# Side-chain edits in a minibinder against glutaredoxin

The target is glutaredoxin from Gammaproteobacteria.

Target sequence: MKVELFTLSWCPYCLRARALLDRYGVEYEDIPLDGDPDRRKAIQARSGRTTLPQLFVDGRHIGDCEEMLALDRSGRLHKILRPE

Starting binder sequence: GVKMKIKELIKKVKKATKNEVENPVALALEVTYYVEGLRKKRIKVSKKDAEELIKAAAEFNRKYFGGYESDVKQLVKFLKEELGEIIQ

Computed backbone of the complex, before any changes:
Amino acid sequence: MKVELFTLSWCPYCLRARALLDRYGVEYEDIPLDGDPDRRKAIQARSGRTTLPQLFVDGRHIGDCEEMLALDRSGRLHKILRPE
Amino acid sequence: GVKMKIKELIKKVKKATKNEVENPVALALEVTYYVEGLRKKRIKVSKKDAEELIKAAAEFNRKYFGGYESDVKQLVKFLKEELGEIIQ
């Protein structure tokens, strides 16, 4: 399972998303996009979003911080983050 | 701890925007943790000071952290939410 969190260096919602993933104990790659407009555009195209953070699992777009928190509250995030 | 008064932080951020600073990420984190600390300790601030800090933080972000208006708007949203809980 490949977990990727695309972030910015000054992004309070990225801090929250990191804390959430840390609580699950999953390994993830934190990928800052500061100063990388080409990669920023690629992530915008893949997610349909202009903001960060954006979480991807096995290349599938999962959501931003608010969506991750909603999935956690509904019990659905743990199913996404548990490998079989 | 929130030892520093909000007006002192506003001046520090404005100075960092006017001048070059060595570690803008450190100041950015300081702003974030300061605002969260005020909220956690229920330390009230004036509406004017909250608005001044938000404006100063937005300008600092534009100088050091990108050029994406969506990122600035997201920071402003966060700061409005946190500071709004503690307006006098």

Every structure and every gain, loss or lack of change described here is estimated by computation rather than measured.

1. V25I/L75S edits the starting binder, the first parent, at two sites. Val25 in helix 2 only grazes the target's Ser9, while Leu75 in helix 4 rests against its Trp10 and Pro12. Predicted binding is weaker, and the parent stays. The candidate cannot be placed reliably on the target. Putting a small polar serine against two rings is a plausible cause, but the edits are not tested separately.

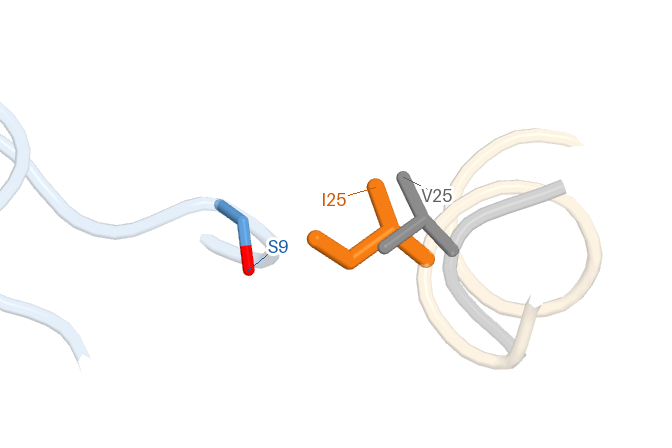
V25I superimposed on the parent's pose near Ser9, with the old side chain gray, the new one orange and the target blue. The close-ups each come from a single predicted structure, whose polar contacts are dashed; a bond that most other predictions lack is treated as absent in the text.

2. Q74G removes a helix 4 side chain that lies against the target's Tyr13 and hydrogen bonds to the backbone of its Leu52. The candidate is a far poorer predicted binder and is set aside. No dependable pose emerges. Glycine leaves nothing to cover Tyr13, and its flexibility may also loosen the helix.

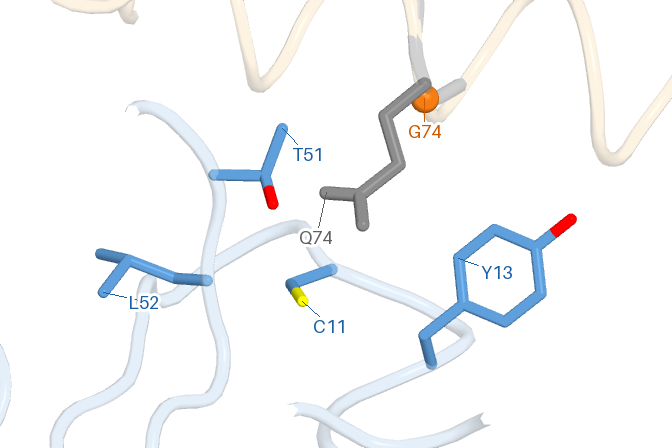
Q74G superimposed on the parent's pose, with the target's Cys11, Tyr13, Thr51 and Leu52.

3. In A28E/F78I, the helix 2 residue Ala28 touches the target's Trp10 and makes a backbone hydrogen bond to it, and Phe78 in helix 4 spans the target's Pro12, Tyr13 and Arg16. The pair is expected to reduce affinity sharply and is dropped. The binding geometry becomes uncertain. A carboxylate may be hard to bury beside the indole, and isoleucine lacks phenylalanine's flat face, so either edit could be responsible.

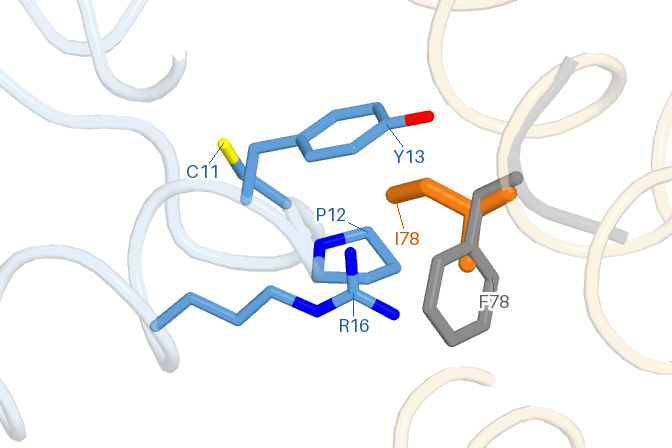
F78I superimposed on the parent's pose, with the target's Cys11, Pro12, Tyr13 and Arg16.

4. F60L replaces a helix 3 ring that contacts the target's Trp10. This candidate is predicted to bind more tightly and becomes the parent. Leu60 keeps the contact, and elsewhere the binder's Glu36 forms a salt bridge with the target's Arg16. The smaller hydrophobic side chain may let the helices settle more comfortably around the tryptophan.

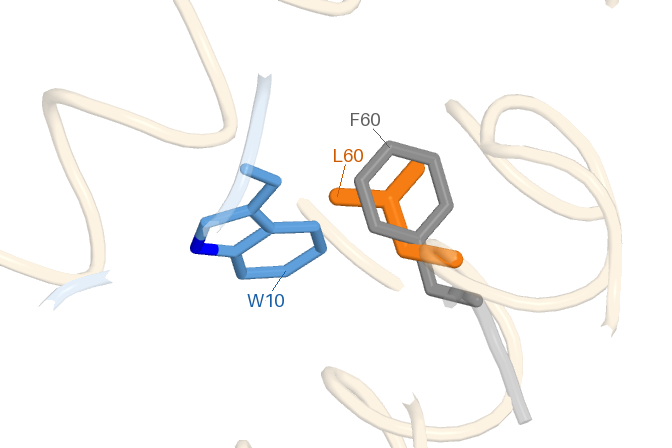
F60L beside the target's Trp10.

5. D71L changes a helix 4 aspartate that touches the target's Leu8 and forms a salt bridge with its Arg40. Predicted binding is much weaker, so Asp71 is retained. The complex has no trustworthy arrangement. Leucine cannot pair with arginine, which suggests that charge matters more here than extra nonpolar surface.

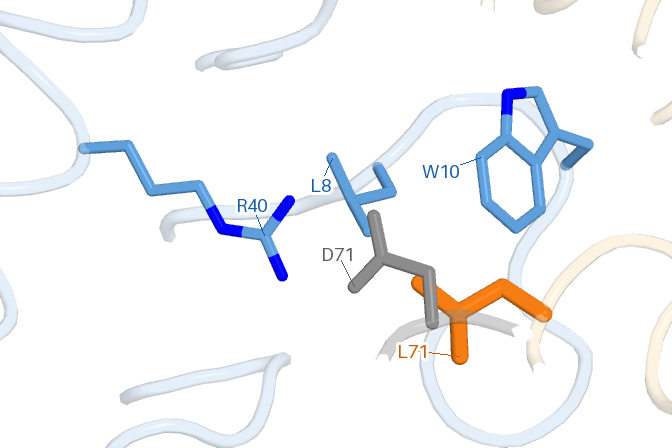
D71L with the target's Leu8, Trp10 and Arg40.

6. N61F puts an aromatic ring in place of a helix 3 asparagine that sits against the target's Trp10. The candidate is inferior by the score and goes no further. Phe61 finds no lasting contact with the target. The binder's Ala28 and Val31 lose Trp10, while its Val25 and Leu29 pick up Ser9 and Trp10 respectively, and its Arg39 approaches the like-charged target Arg16. The bulky ring probably shifts the fit around the tryptophan.

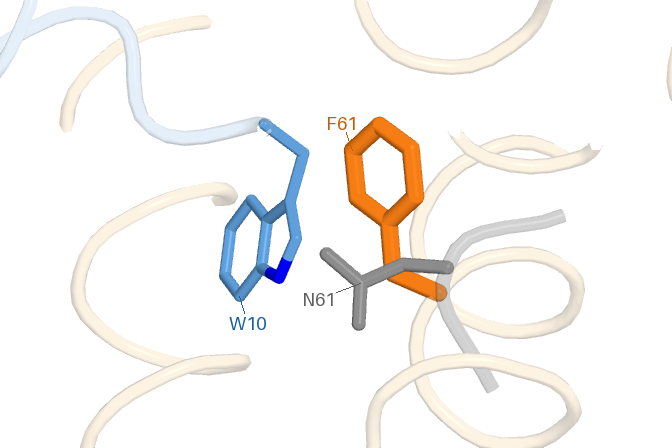
N61F and the target's Trp10.

7. A28M lengthens the helix 2 alanine that meets the target's Trp10 through both nonpolar contact and a backbone hydrogen bond. The edit is expected to enhance affinity and is carried forward. Met28 lies against Trp10 without that bond. The binder's Leu29 and Asp71 now reach Trp10, and its Val25 engages Ser9, whereas Val31 and Ala57 lose touch with the tryptophan and Thr32 gives up its hydrogen bond to it. A flexible nonpolar chain may fit the indole well enough to outweigh these losses.

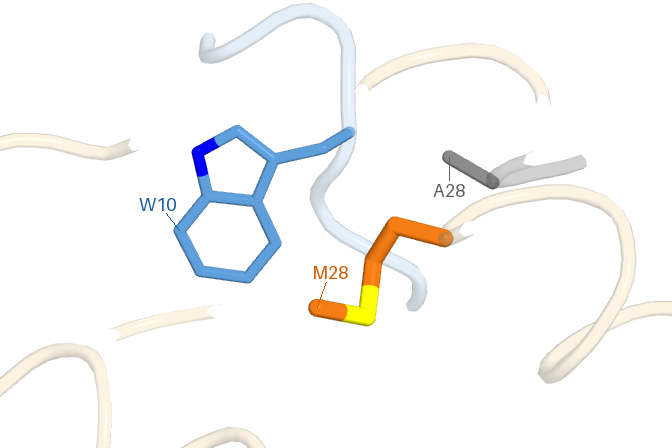
A28M next to the target's Trp10.

8. L75W/F78W enlarges two helix 4 residues. In the parent, Leu75 touches the target's Pro12, and Phe78 covers its Pro12, Tyr13 and Arg16. The candidate is predicted to bind far more weakly, and neither edit is kept. Trp75 adds a contact with the target's Trp10, but Trp78 no longer reaches Arg16. Two indoles a helical turn apart may crowd this surface, although their separate effects are unknown.

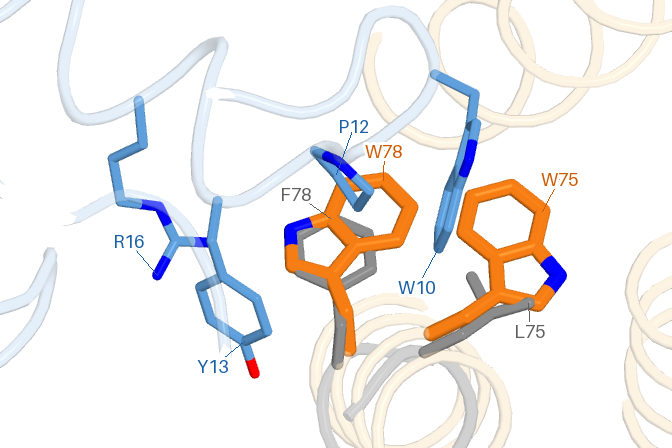
L75W/F78W with the target's Trp10, Pro12, Tyr13 and Arg16.

9. V25Y alters the helix 2 valine, which now rests on the target's Ser9 and Trp10. The result is a poorer predicted binder, and the parent stands. Tyr25 keeps Trp10 but exchanges Ser9 for the target's Asp34. The long ring seems less suited to this loop than a compact side chain.

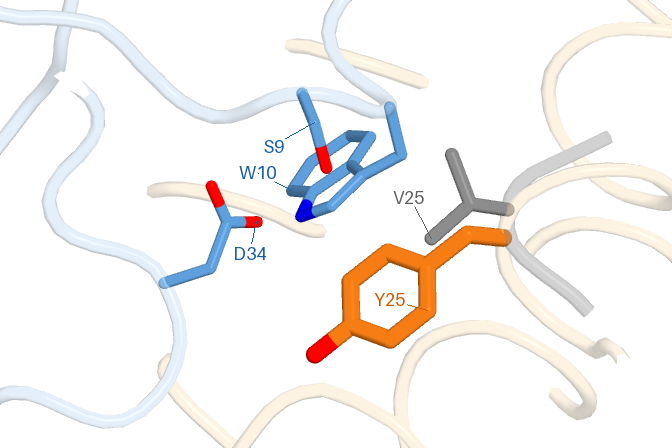
V25Y with the target's Ser9, Trp10 and Asp34.

10. E36Y/E82K replaces two glutamates near the target's Arg16. Glu36 in helix 2 now only brushes it, while Glu82 in helix 4 makes a salt bridge with it. By the score this candidate is greatly inferior, and it is discarded. Tyr36 has no persistent target contact, Lys82 brings positive charge close to Arg16, and the binder's Phe78 loses its contact with that arginine. Turning attraction into repulsion is the likeliest explanation, though Tyr36 may contribute.

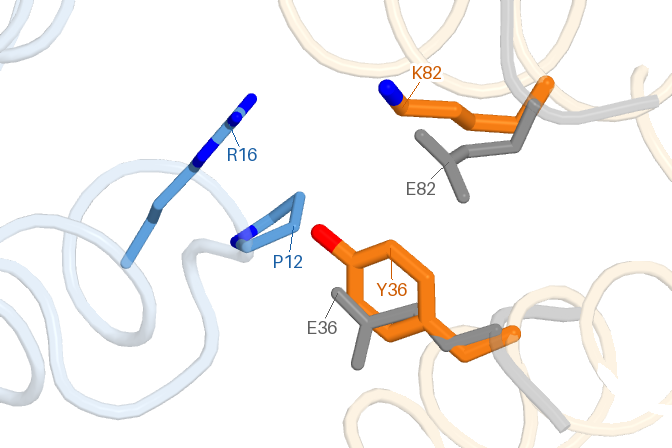
E36Y/E82K with the target's Pro12 and Arg16.

11. V25T/S70D pairs an edit in helix 2, where Val25 contacts the target's Ser9 and Trp10, with one in helix 4, where Ser70 skims the target's Arg40, Thr50 and Thr51. Predicted binding is stronger, and both edits enter the parent. Thr25, similar in shape to valine, preserves the old contacts. Asp70 settles against Thr50 and hydrogen bonds to it. That bond may explain the gain, but neither edit is isolated.

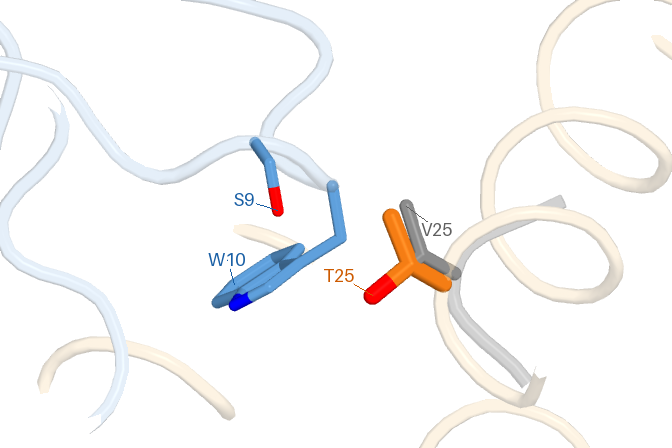
V25T beside the target's Ser9 and Trp10.

12. N23D adds a negative charge at a binder loop position that has no regular contact with the target. Predicted affinity is essentially unchanged, so the parent remains. Asp23 also stays clear of the target, which probably explains the tolerance. Elsewhere the binder's Glu81 comes near the like-charged target Glu66, with no evident net cost.

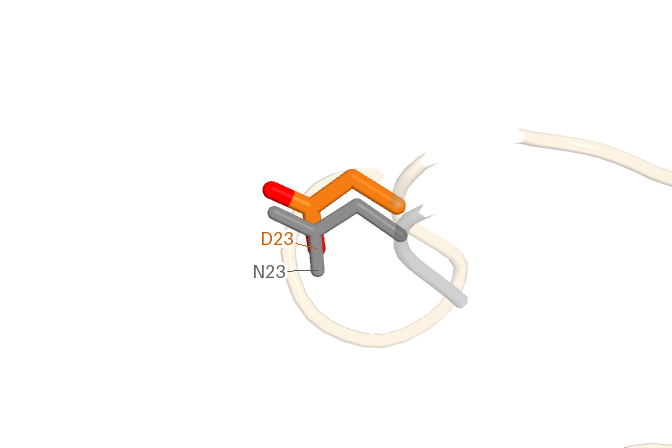
N23D, with no target residue near enough to be drawn.

13. Q74N shortens the helix 4 glutamine, which touches the target's Tyr13 and Thr51 and hydrogen bonds to its Leu52 backbone. The candidate is a comparable predicted binder and is not adopted. Asn74 retains only the Tyr13 contact, and the binder's Glu81 again nears the target's Glu66. The hydrogen bond thus appears dispensable, and the large penalty for glycine more likely reflects an uncovered Tyr13 or a less stable helix.

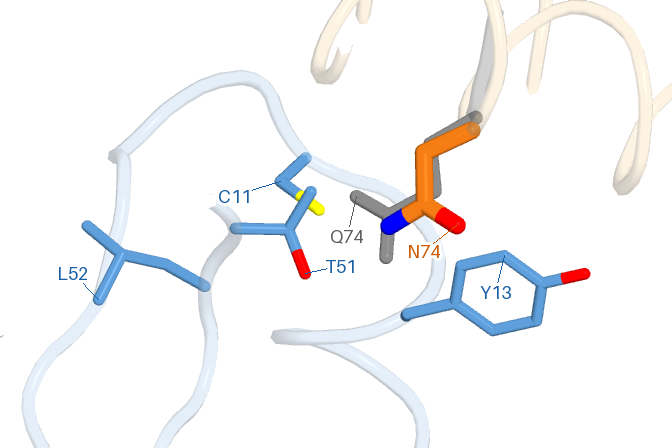
Q74N with the target's Cys11, Tyr13, Thr51 and Leu52.

14. F65Y adds a hydroxyl to a binder loop ring that lies against the target's Trp10. The two designs are about level by the score, and Phe65 stays. Tyr65 makes the same contact, suggesting that the ring does the work and the hydroxyl matters little.

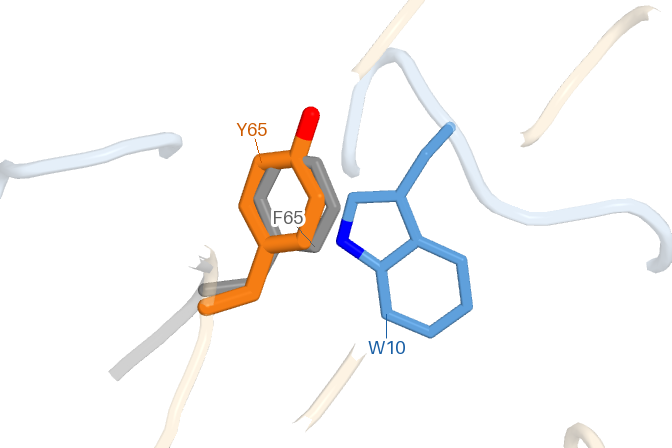
F65Y against the target's Trp10.

15. F78H substitutes an imidazole for the helix 4 phenyl ring that covers the target's Pro12, Tyr13 and Arg16. This edit is expected to reduce affinity greatly and is not retained. The candidate's position on the target is poorly defined. Histidine is smaller and more polar, and probably cannot supply the broad nonpolar face these residues favor.

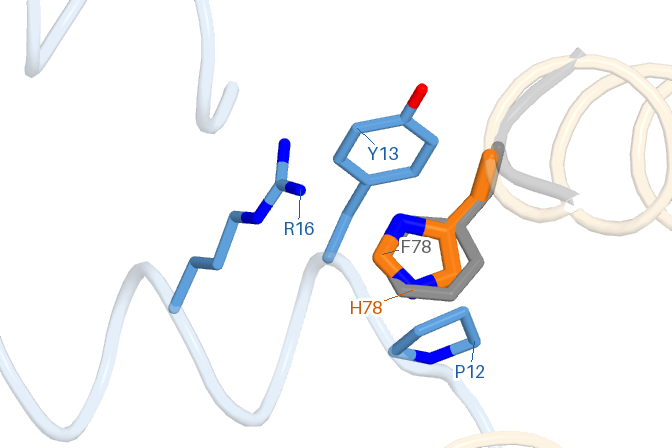
F78H superimposed on the parent's pose, with the target's Pro12, Tyr13 and Arg16.

16. F65A trims the loop phenylalanine that contacts the target's Trp10 to a methyl group. The candidate is predicted to bind much more weakly, leaving the parent in place. Ala65 makes no sustained contact with the target. Since tyrosine is tolerated here, the likely cause is the loss of a ring that helps enclose the tryptophan.

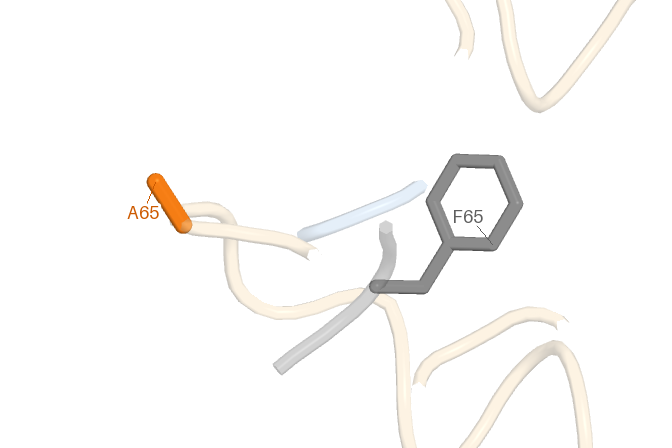
F65A with the parent superimposed on the new pose, and no target residue near enough to be drawn.

The best design is candidate 11, which carries V25T/A28M/F60L/S70D. Its predicted binding is much stronger than that of the starting binder, and its interface is modelled with confidence.

Final binder sequence: GVKMKIKELIKKVKKATKNEVENPTALMLEVTYYVEGLRKKRIKVSKKDAEELIKAAAELNRKYFGGYEDDVKQLVKFLKEELGEIIQ

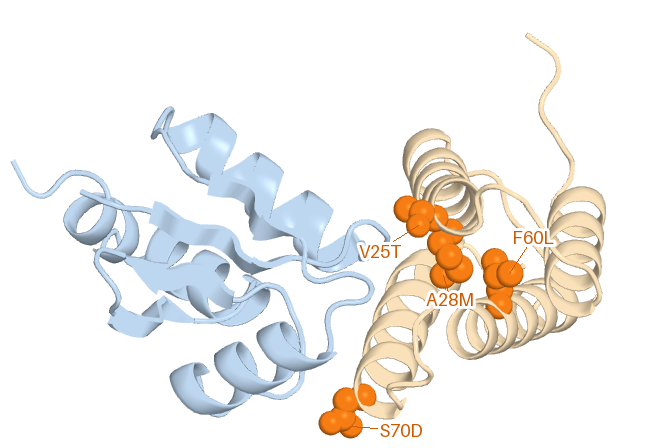
The whole final complex, with the target pale blue, the binder pale orange and the side chains that differ from the start as orange spheres.

The predictions favor a binder that surrounds the target's Trp10 with well-fitted, mostly nonpolar side chains. On the binder, these are methionine at 28, leucine at 29 and 75, and phenylalanine or tyrosine at 65, accompanied by a compact residue such as threonine at 25. Leucine is preferred to phenylalanine at 60, and asparagine to phenylalanine at 61. The target's Pro12, Tyr13 and Arg16 form a second patch, served best among the residues tried by the binder's Phe78, with glutamine or asparagine at 74 against Tyr13.

Around these patches the predictions favor acidic binder residues: Asp71 facing the target's Arg40, Glu82 facing its Arg16 and, less certainly, Asp70 bonded to its Thr50. They disfavor large rings at binder positions 25 and 61, alanine at 65, glycine at 74, histidine at 78 and leucine at 71. Positive charge near the target's Arg16 and paired tryptophans at binder positions 75 and 78 also look best avoided, although that evidence comes from candidates with several changes at once.